# Designing a minibinder against CutA

The target is the divalent-cation tolerance protein CutA from Erythrobacteraceae.

Target sequence: MTALIYCPFPDAATAERLGGQLLAENLIGCINIGGPIRSLFCWQGEMGAGEEIPALIKTDASLLDRAVTRLEALHPYDTPAIMGWRCDSAGSGTAQ

Starting binder sequence: RELSEAFASRFRYRRAERLVELLASGELSEEERREREDLLRRGGSAKAIRALLAVLPPAKRRRVLAVYEASGGRGPMSVEEMRRAVEELDRAN

All structures and all shifts in binding described here come from computation, and none has been checked by experiment.

## Variant 1

Problem: What follows from changing the binder's S to E at position 4 and F to G at position 7?

Solution: The pair is predicted to be tolerated, and the starting design remains the running best. In the binder's first helix, position 4 only grazes target C42 and W43 either way. G7 gives up most of the contact with target F41, while binder E5 gains a hydrogen bond to target T79, which may compensate.

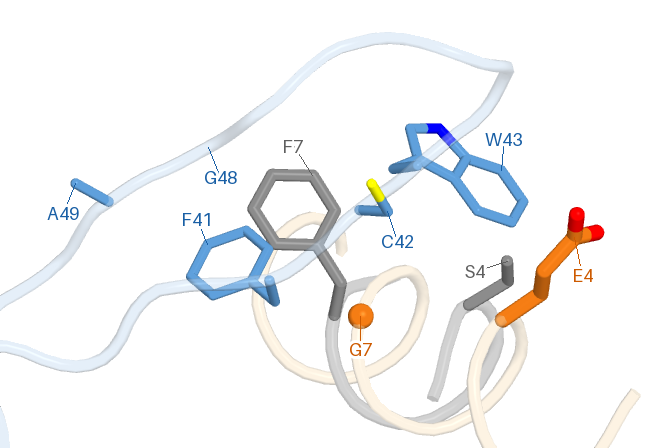
F to G at position 7 and S to E at position 4 near target F41, C42 and W43, with old side chains gray, new ones orange and target residues blue. Each close-up shows one of several predicted models, with close polar atoms joined by dashes; the description keeps to bonds found in a majority of the models.

## Variant 2

Problem: How does the binder respond to Y to L at position 13?

Solution: It is expected to be a much weaker binder. Y13, in the first helix, lies against target P10, P76 and Y77, and with leucine the complex cannot be modelled reliably. Prolines pair well with flat aromatic rings, which a branched side chain probably cannot imitate.

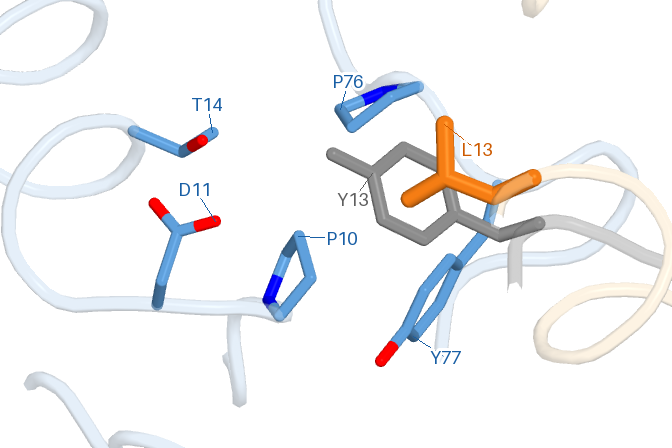
Y to L at position 13, with target P10, P76 and Y77.

## Variant 3

Problem: What does S to Y at position 45, in a binder loop, do?

Solution: Computed binding goes down. S45 forms a hydrogen bond with target D78, whereas tyrosine finds no lasting partner. Both carry a hydroxyl, but tyrosine likely holds it too far out.

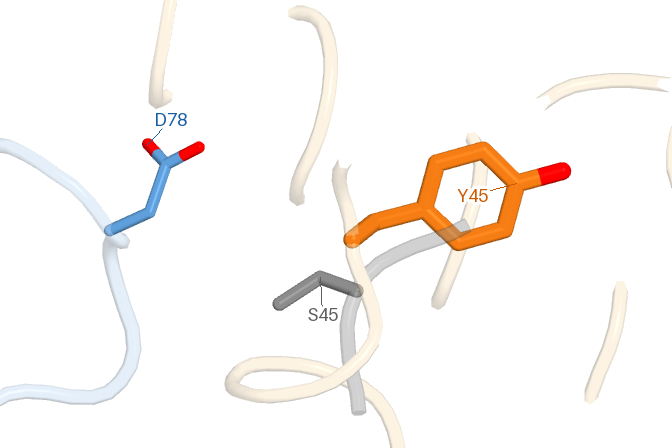
S to Y at position 45, with target D78.

## Variant 4

Problem: What happens with Y to E at position 13?

Solution: The modelled interface deteriorates sharply, and no dependable binding arrangement emerges. A carboxylate is presumably a poor substitute for a ring against target P10, P76 and Y77, especially with the acidic target residues D11 and D78 nearby.

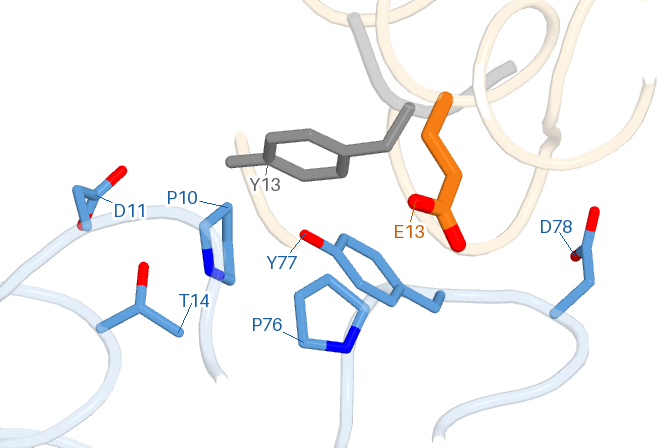
Y to E at position 13, laid onto the earlier design's pose, with target P10, D11, P76, Y77 and D78.

## Variant 5

Problem: What comes of pairing S to E at position 4 with K to A at position 47?

Solution: The combination is predicted to be severely damaging, leaving the binder's placement uncertain. K47, in the binder's third helix, donates hydrogen bonds to the backbone of target E72, H75 and Y77, which alanine cannot do. Since E4 appears in the tolerated variant 1, losing the lysine is the likelier cause.

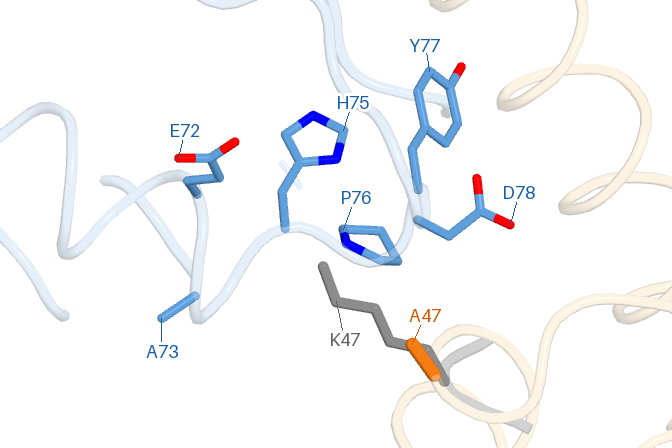
K to A at position 47, with target E72, H75 and Y77.

## Variant 6

Problem: What is the effect of A to L at position 6 with F to Y at position 7?

Solution: The modelled interface improves, and this variant becomes the running best. A6 hardly reaches target T79, but L6 rests against both T79 and A81. Y7 keeps the contact with target F41, and binder E5 gains a hydrogen bond to T79. Added nonpolar contact from leucine is a plausible explanation, though neither mutation is tested alone.

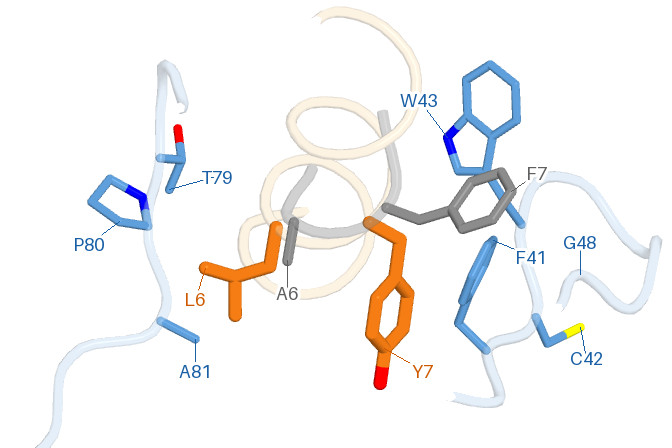
A to L at position 6 and F to Y at position 7, with target F41, T79 and A81.

## Variant 7

Problem: How do L to K at position 6 and Y to F at position 13 fare together?

Solution: Computed binding falls steeply. K6 loses target A81 and only brushes T79, and binder E5 loses its hydrogen bond to T79. F13 still meets target P10, P76 and Y77. The contacts point toward position 6, but the missing tyrosine hydroxyl may matter too.

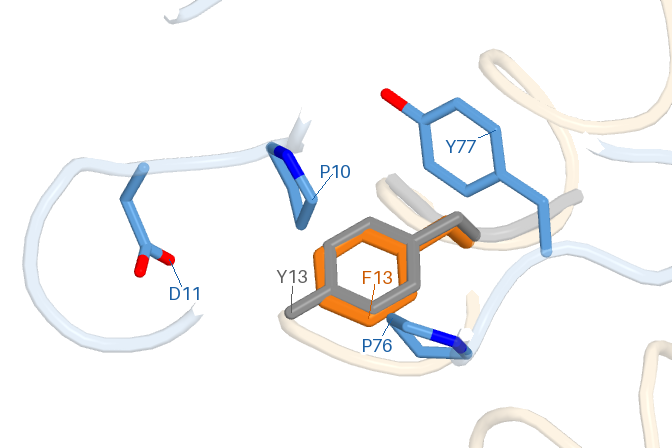
Y to F at position 13, with target P10, P76 and Y77.

## Variant 8

Problem: What does Y to L at position 7 bring?

Solution: The mutation is predicted to be advantageous, so the running best now carries L6 and L7. Where tyrosine contacts target F41, leucine nestles against both F41 and W43. Binder R10 also gains a hydrogen bond to target S39. A compact aliphatic side chain seems to fit these aromatic rings better than tyrosine does.

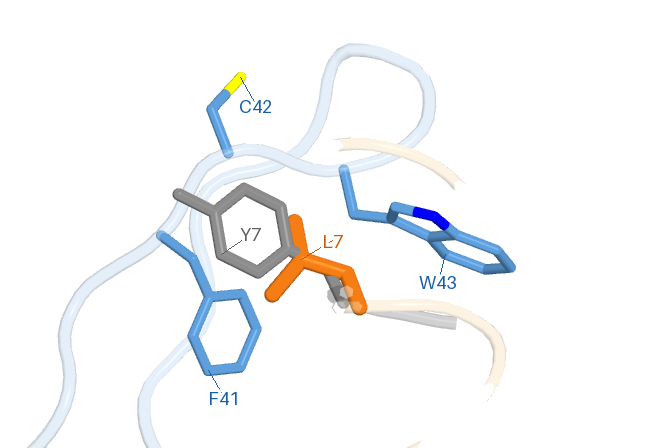
Y to L at position 7, with target F41, C42 and W43.

## Variant 9

Problem: Where do L to I at position 6 and A to M at position 51 lead?

Solution: The result is expected to be a weaker binder. I6 keeps target A81 but loses T79, perhaps because isoleucine branches closer to the backbone. In the third helix, M51 adds target L74 to the P76 contact that alanine makes. Touching more residues does not guarantee a gain, and either mutation could be responsible.

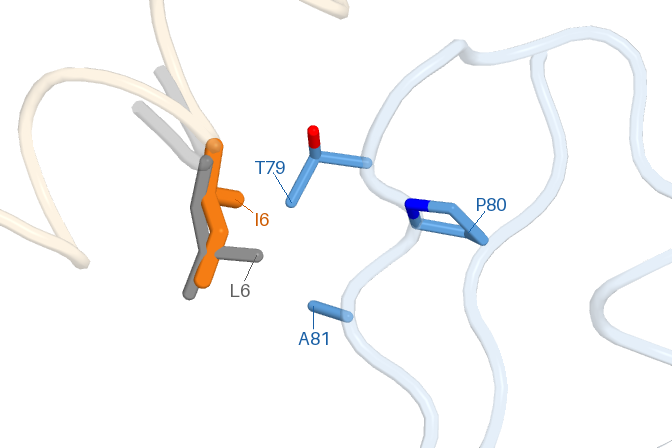
L to I at position 6, with target T79, P80 and A81.

## Variant 10

Problem: What about L to I at position 7?

Solution: Computed binding is essentially unchanged, and the running best keeps leucine. I7 likewise sits against target F41 and W43. Binder A8 gains contact with W43, while binder R10 loses its bond to target S39. This site apparently accepts either branching pattern.

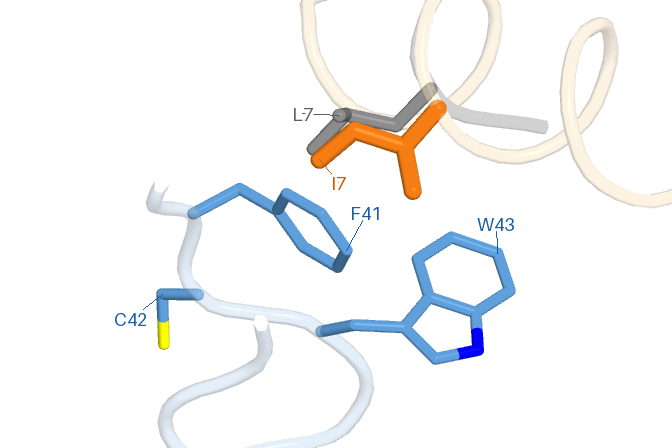
L to I at position 7, with target F41, C42 and W43.

## Variant 11

Problem: What results from E to Y at position 5 plus R to N at position 12?

Solution: The modelled interface deteriorates badly. Y5 stays against target T79, with a backbone hydrogen bond. R12, also in the first helix, forms a salt bridge with target D78, which the short, neutral asparagine scarcely reaches. Losing that charge pair is the likely cost, although the mutations are not separated.

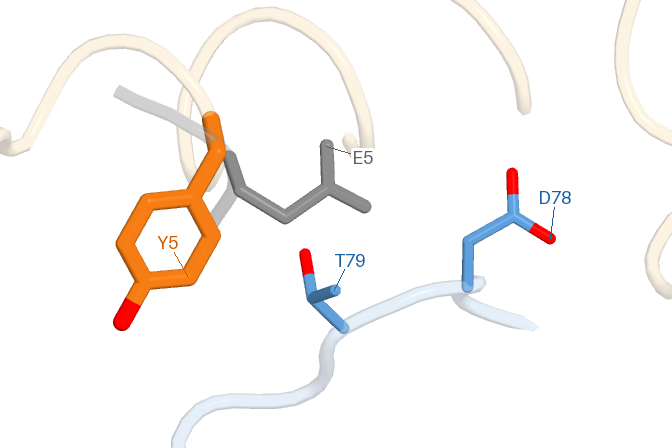
E to Y at position 5, with target D78 and T79.

## Variant 12

Problem: How does the binder take F to W at position 11 with S to M at position 45?

Solution: These mutations are predicted to be highly damaging. In the first helix, W11 contacts target F41 and W43 just as phenylalanine does. M45 loses the hydrogen bond to target D78, echoing variant 3. The drop is larger here, so the bulkier ring may contribute, though its contacts do not show how.

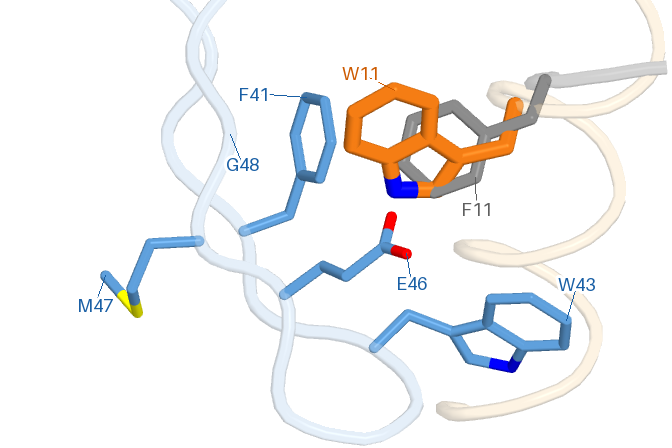
F to W at position 11, with target F41 and W43.

## Variant 13

Problem: What follows from L to A at position 6 and A to G at position 48?

Solution: Computed binding goes down a long way. A6 gives up target A81 and most of its contact with T79, and binder L7 slips off target W43. Position 48 only skims target P76 either way, but glycine could loosen the third helix right beside binder K47. Both effects may count.

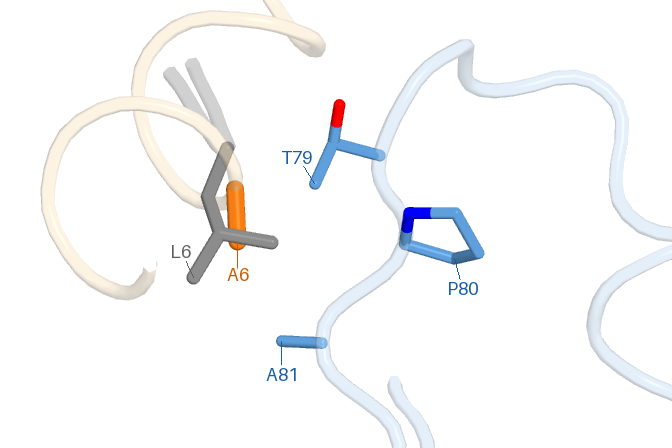
L to A at position 6, with target T79, P80 and A81.

## Variant 14

Problem: What do R to F at position 10 and E to Q at position 17 do together?

Solution: This variant is expected to be a far weaker binder. R10, in the first helix, forms a salt bridge with target E52 and a hydrogen bond with target S39. F10 touches target F41, G50, E52 and Y77 but can make neither bond. Q17 removes a like-charge encounter with target D11, which should help in principle, so losing arginine probably dominates.

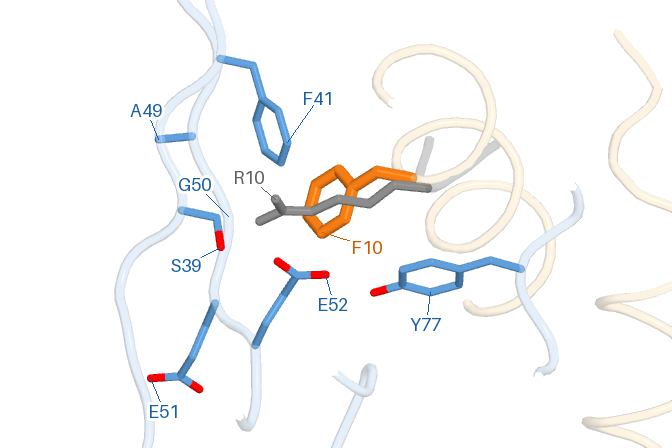
R to F at position 10, with target S39, F41, G50, E52 and Y77.

## Variant 15

Problem: What happens with L to F at position 6 and K to E at position 47?

Solution: The modelled interface deteriorates drastically, and the binder has no trustworthy position. Glutamate would face backbone oxygens of target E72, H75 and Y77 with a negative charge and no hydrogen to donate. That could suffice, so little can be learned about phenylalanine replacing leucine against target T79 and A81.

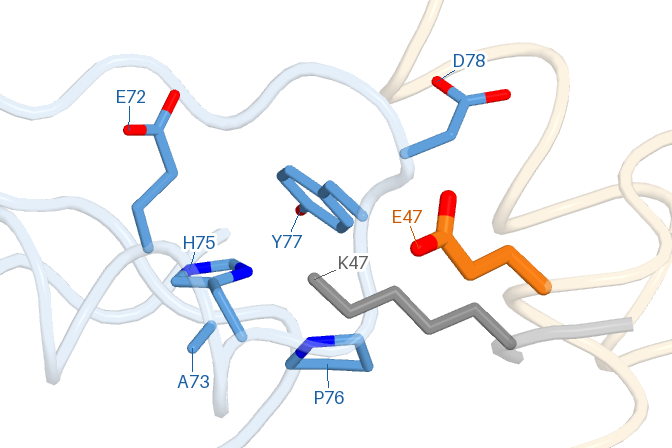
K to E at position 47, with target E72, H75 and Y77.

## Variant 16

Problem: What is the effect of S to K at position 45 with K to Y at position 47?

Solution: The pair is predicted to be very damaging, with no reliable model of the complex. Serine's bond to target D78 and lysine's bonds to the target backbone are both removed. A lysine at position 45 apparently cannot stand in for the one at position 47.

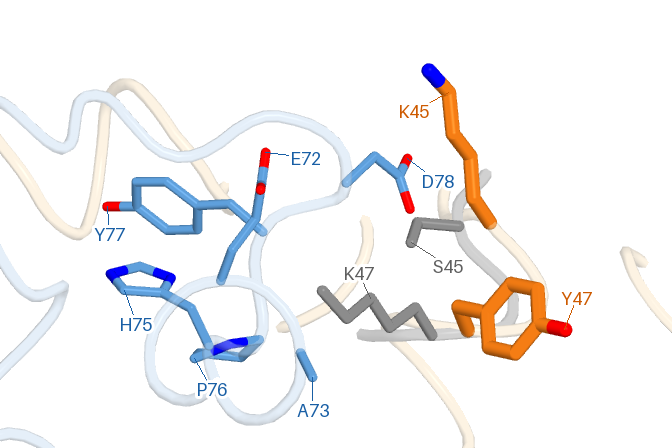
S to K at position 45 and K to Y at position 47, laid onto the earlier design's pose, with target E72, H75, Y77 and D78.

## Variant 17

Problem: How do E to Q at position 5 and S to K at position 9 fare?

Solution: Computed binding drops heavily. Q5 leaves target T79 and only grazes target W43. In the same helix, K9 still touches T79 but loses serine's hydrogen bonds to the backbone of target D78 and T79. This close approach may need a small side chain, though either mutation could account for the loss.

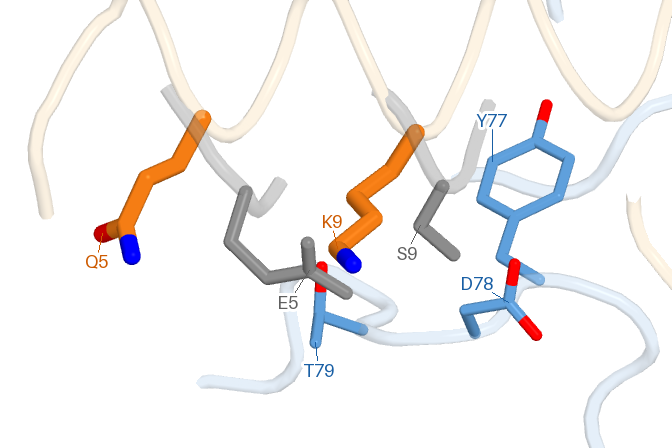
S to K at position 9 and E to Q at position 5, with target Y77, D78 and T79.

## Variant 18

Problem: What does R to Y at position 14 do?

Solution: The variant is expected to be a much weaker binder, and its placement is unresolved. R14, in the first helix, lies against target P10 and donates hydrogen bonds to the backbone of target P10 and E51. A rigid ring with a lone hydroxyl probably cannot bridge those positions.

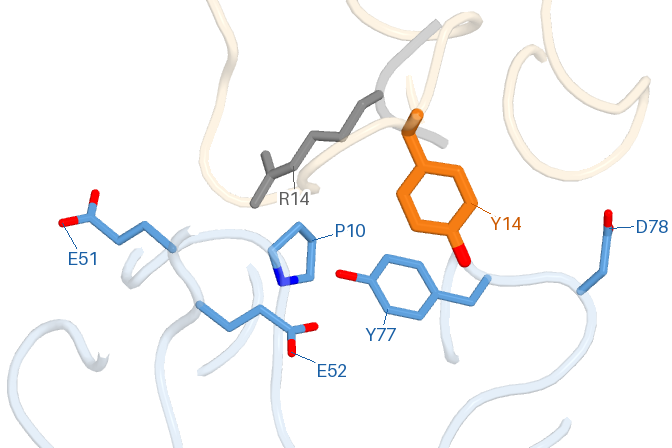
R to Y at position 14, laid onto the earlier design's pose, with target P10, E51 and E52.

## Variant 19

Problem: What comes of R to Y at position 10 with K to A at position 47?

Solution: The modelled interface deteriorates severely, yielding no credible arrangement. The mutations remove both the salt bridge to target E52 and the bonds to the backbone of target E72, H75 and Y77. A47 also appears in variant 5, with a similar result, so tyrosine's own effect is unknown.

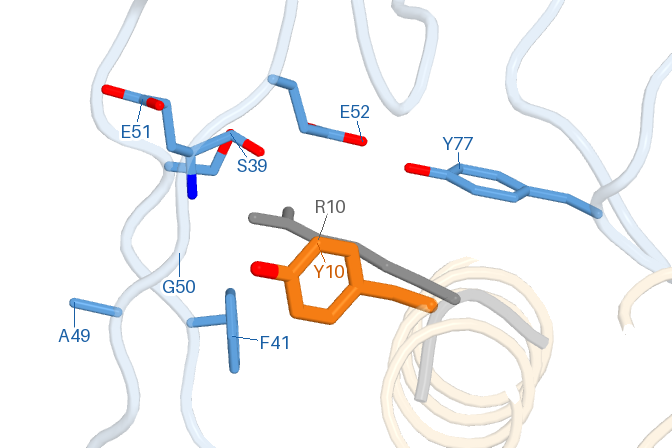
R to Y at position 10, with target S39, E52 and Y77.

## What this target wants from a binder

The best design overall is variant 8, which differs from the start by A to L at position 6 and F to L at position 7. It is predicted to bind better than the start, and its interface is modelled with confidence.

Final binder sequence: RELSELLASRFRYRRAERLVELLASGELSEEERREREDLLRRGGSAKAIRALLAVLPPAKRRRVLAVYEASGGRGPMSVEEMRRAVEELDRAN

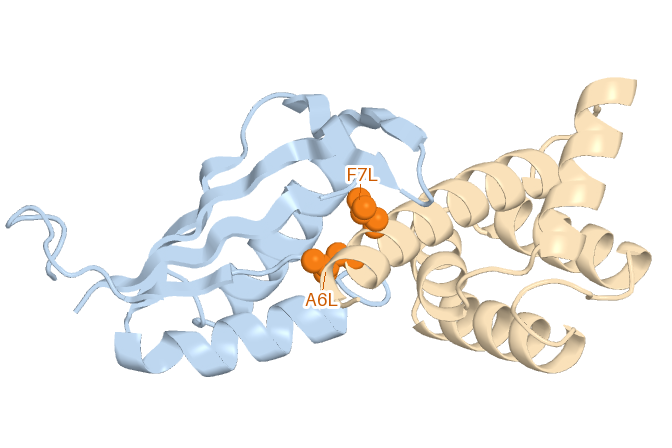
The whole final complex, with the target pale blue, the binder pale orange and side chains that differ from the start as orange spheres.

The predictions favor medium-sized nonpolar side chains early in the first helix: leucine at binder position 6 against target T79 and A81, and leucine or isoleucine at position 7 against target F41 and W43.

They also favor keeping the binder's polar and aromatic anchors. Single mutations support Y13 against target P10, P76 and Y77, R14 for backbone hydrogen bonds, and the small S45 beside target D78. Paired mutations, which are less conclusive, support K47 at the backbone of target E72, H75 and Y77, R10 opposite target E52, R12 opposite target D78, and E5 and S9 at target T79.

The changes to avoid, according to the models, are replacing the ring at position 13 with leucine or an acid, enlarging position 45, and trading the basic anchors for neutral or acidic residues, even when the replacement touches more of the target.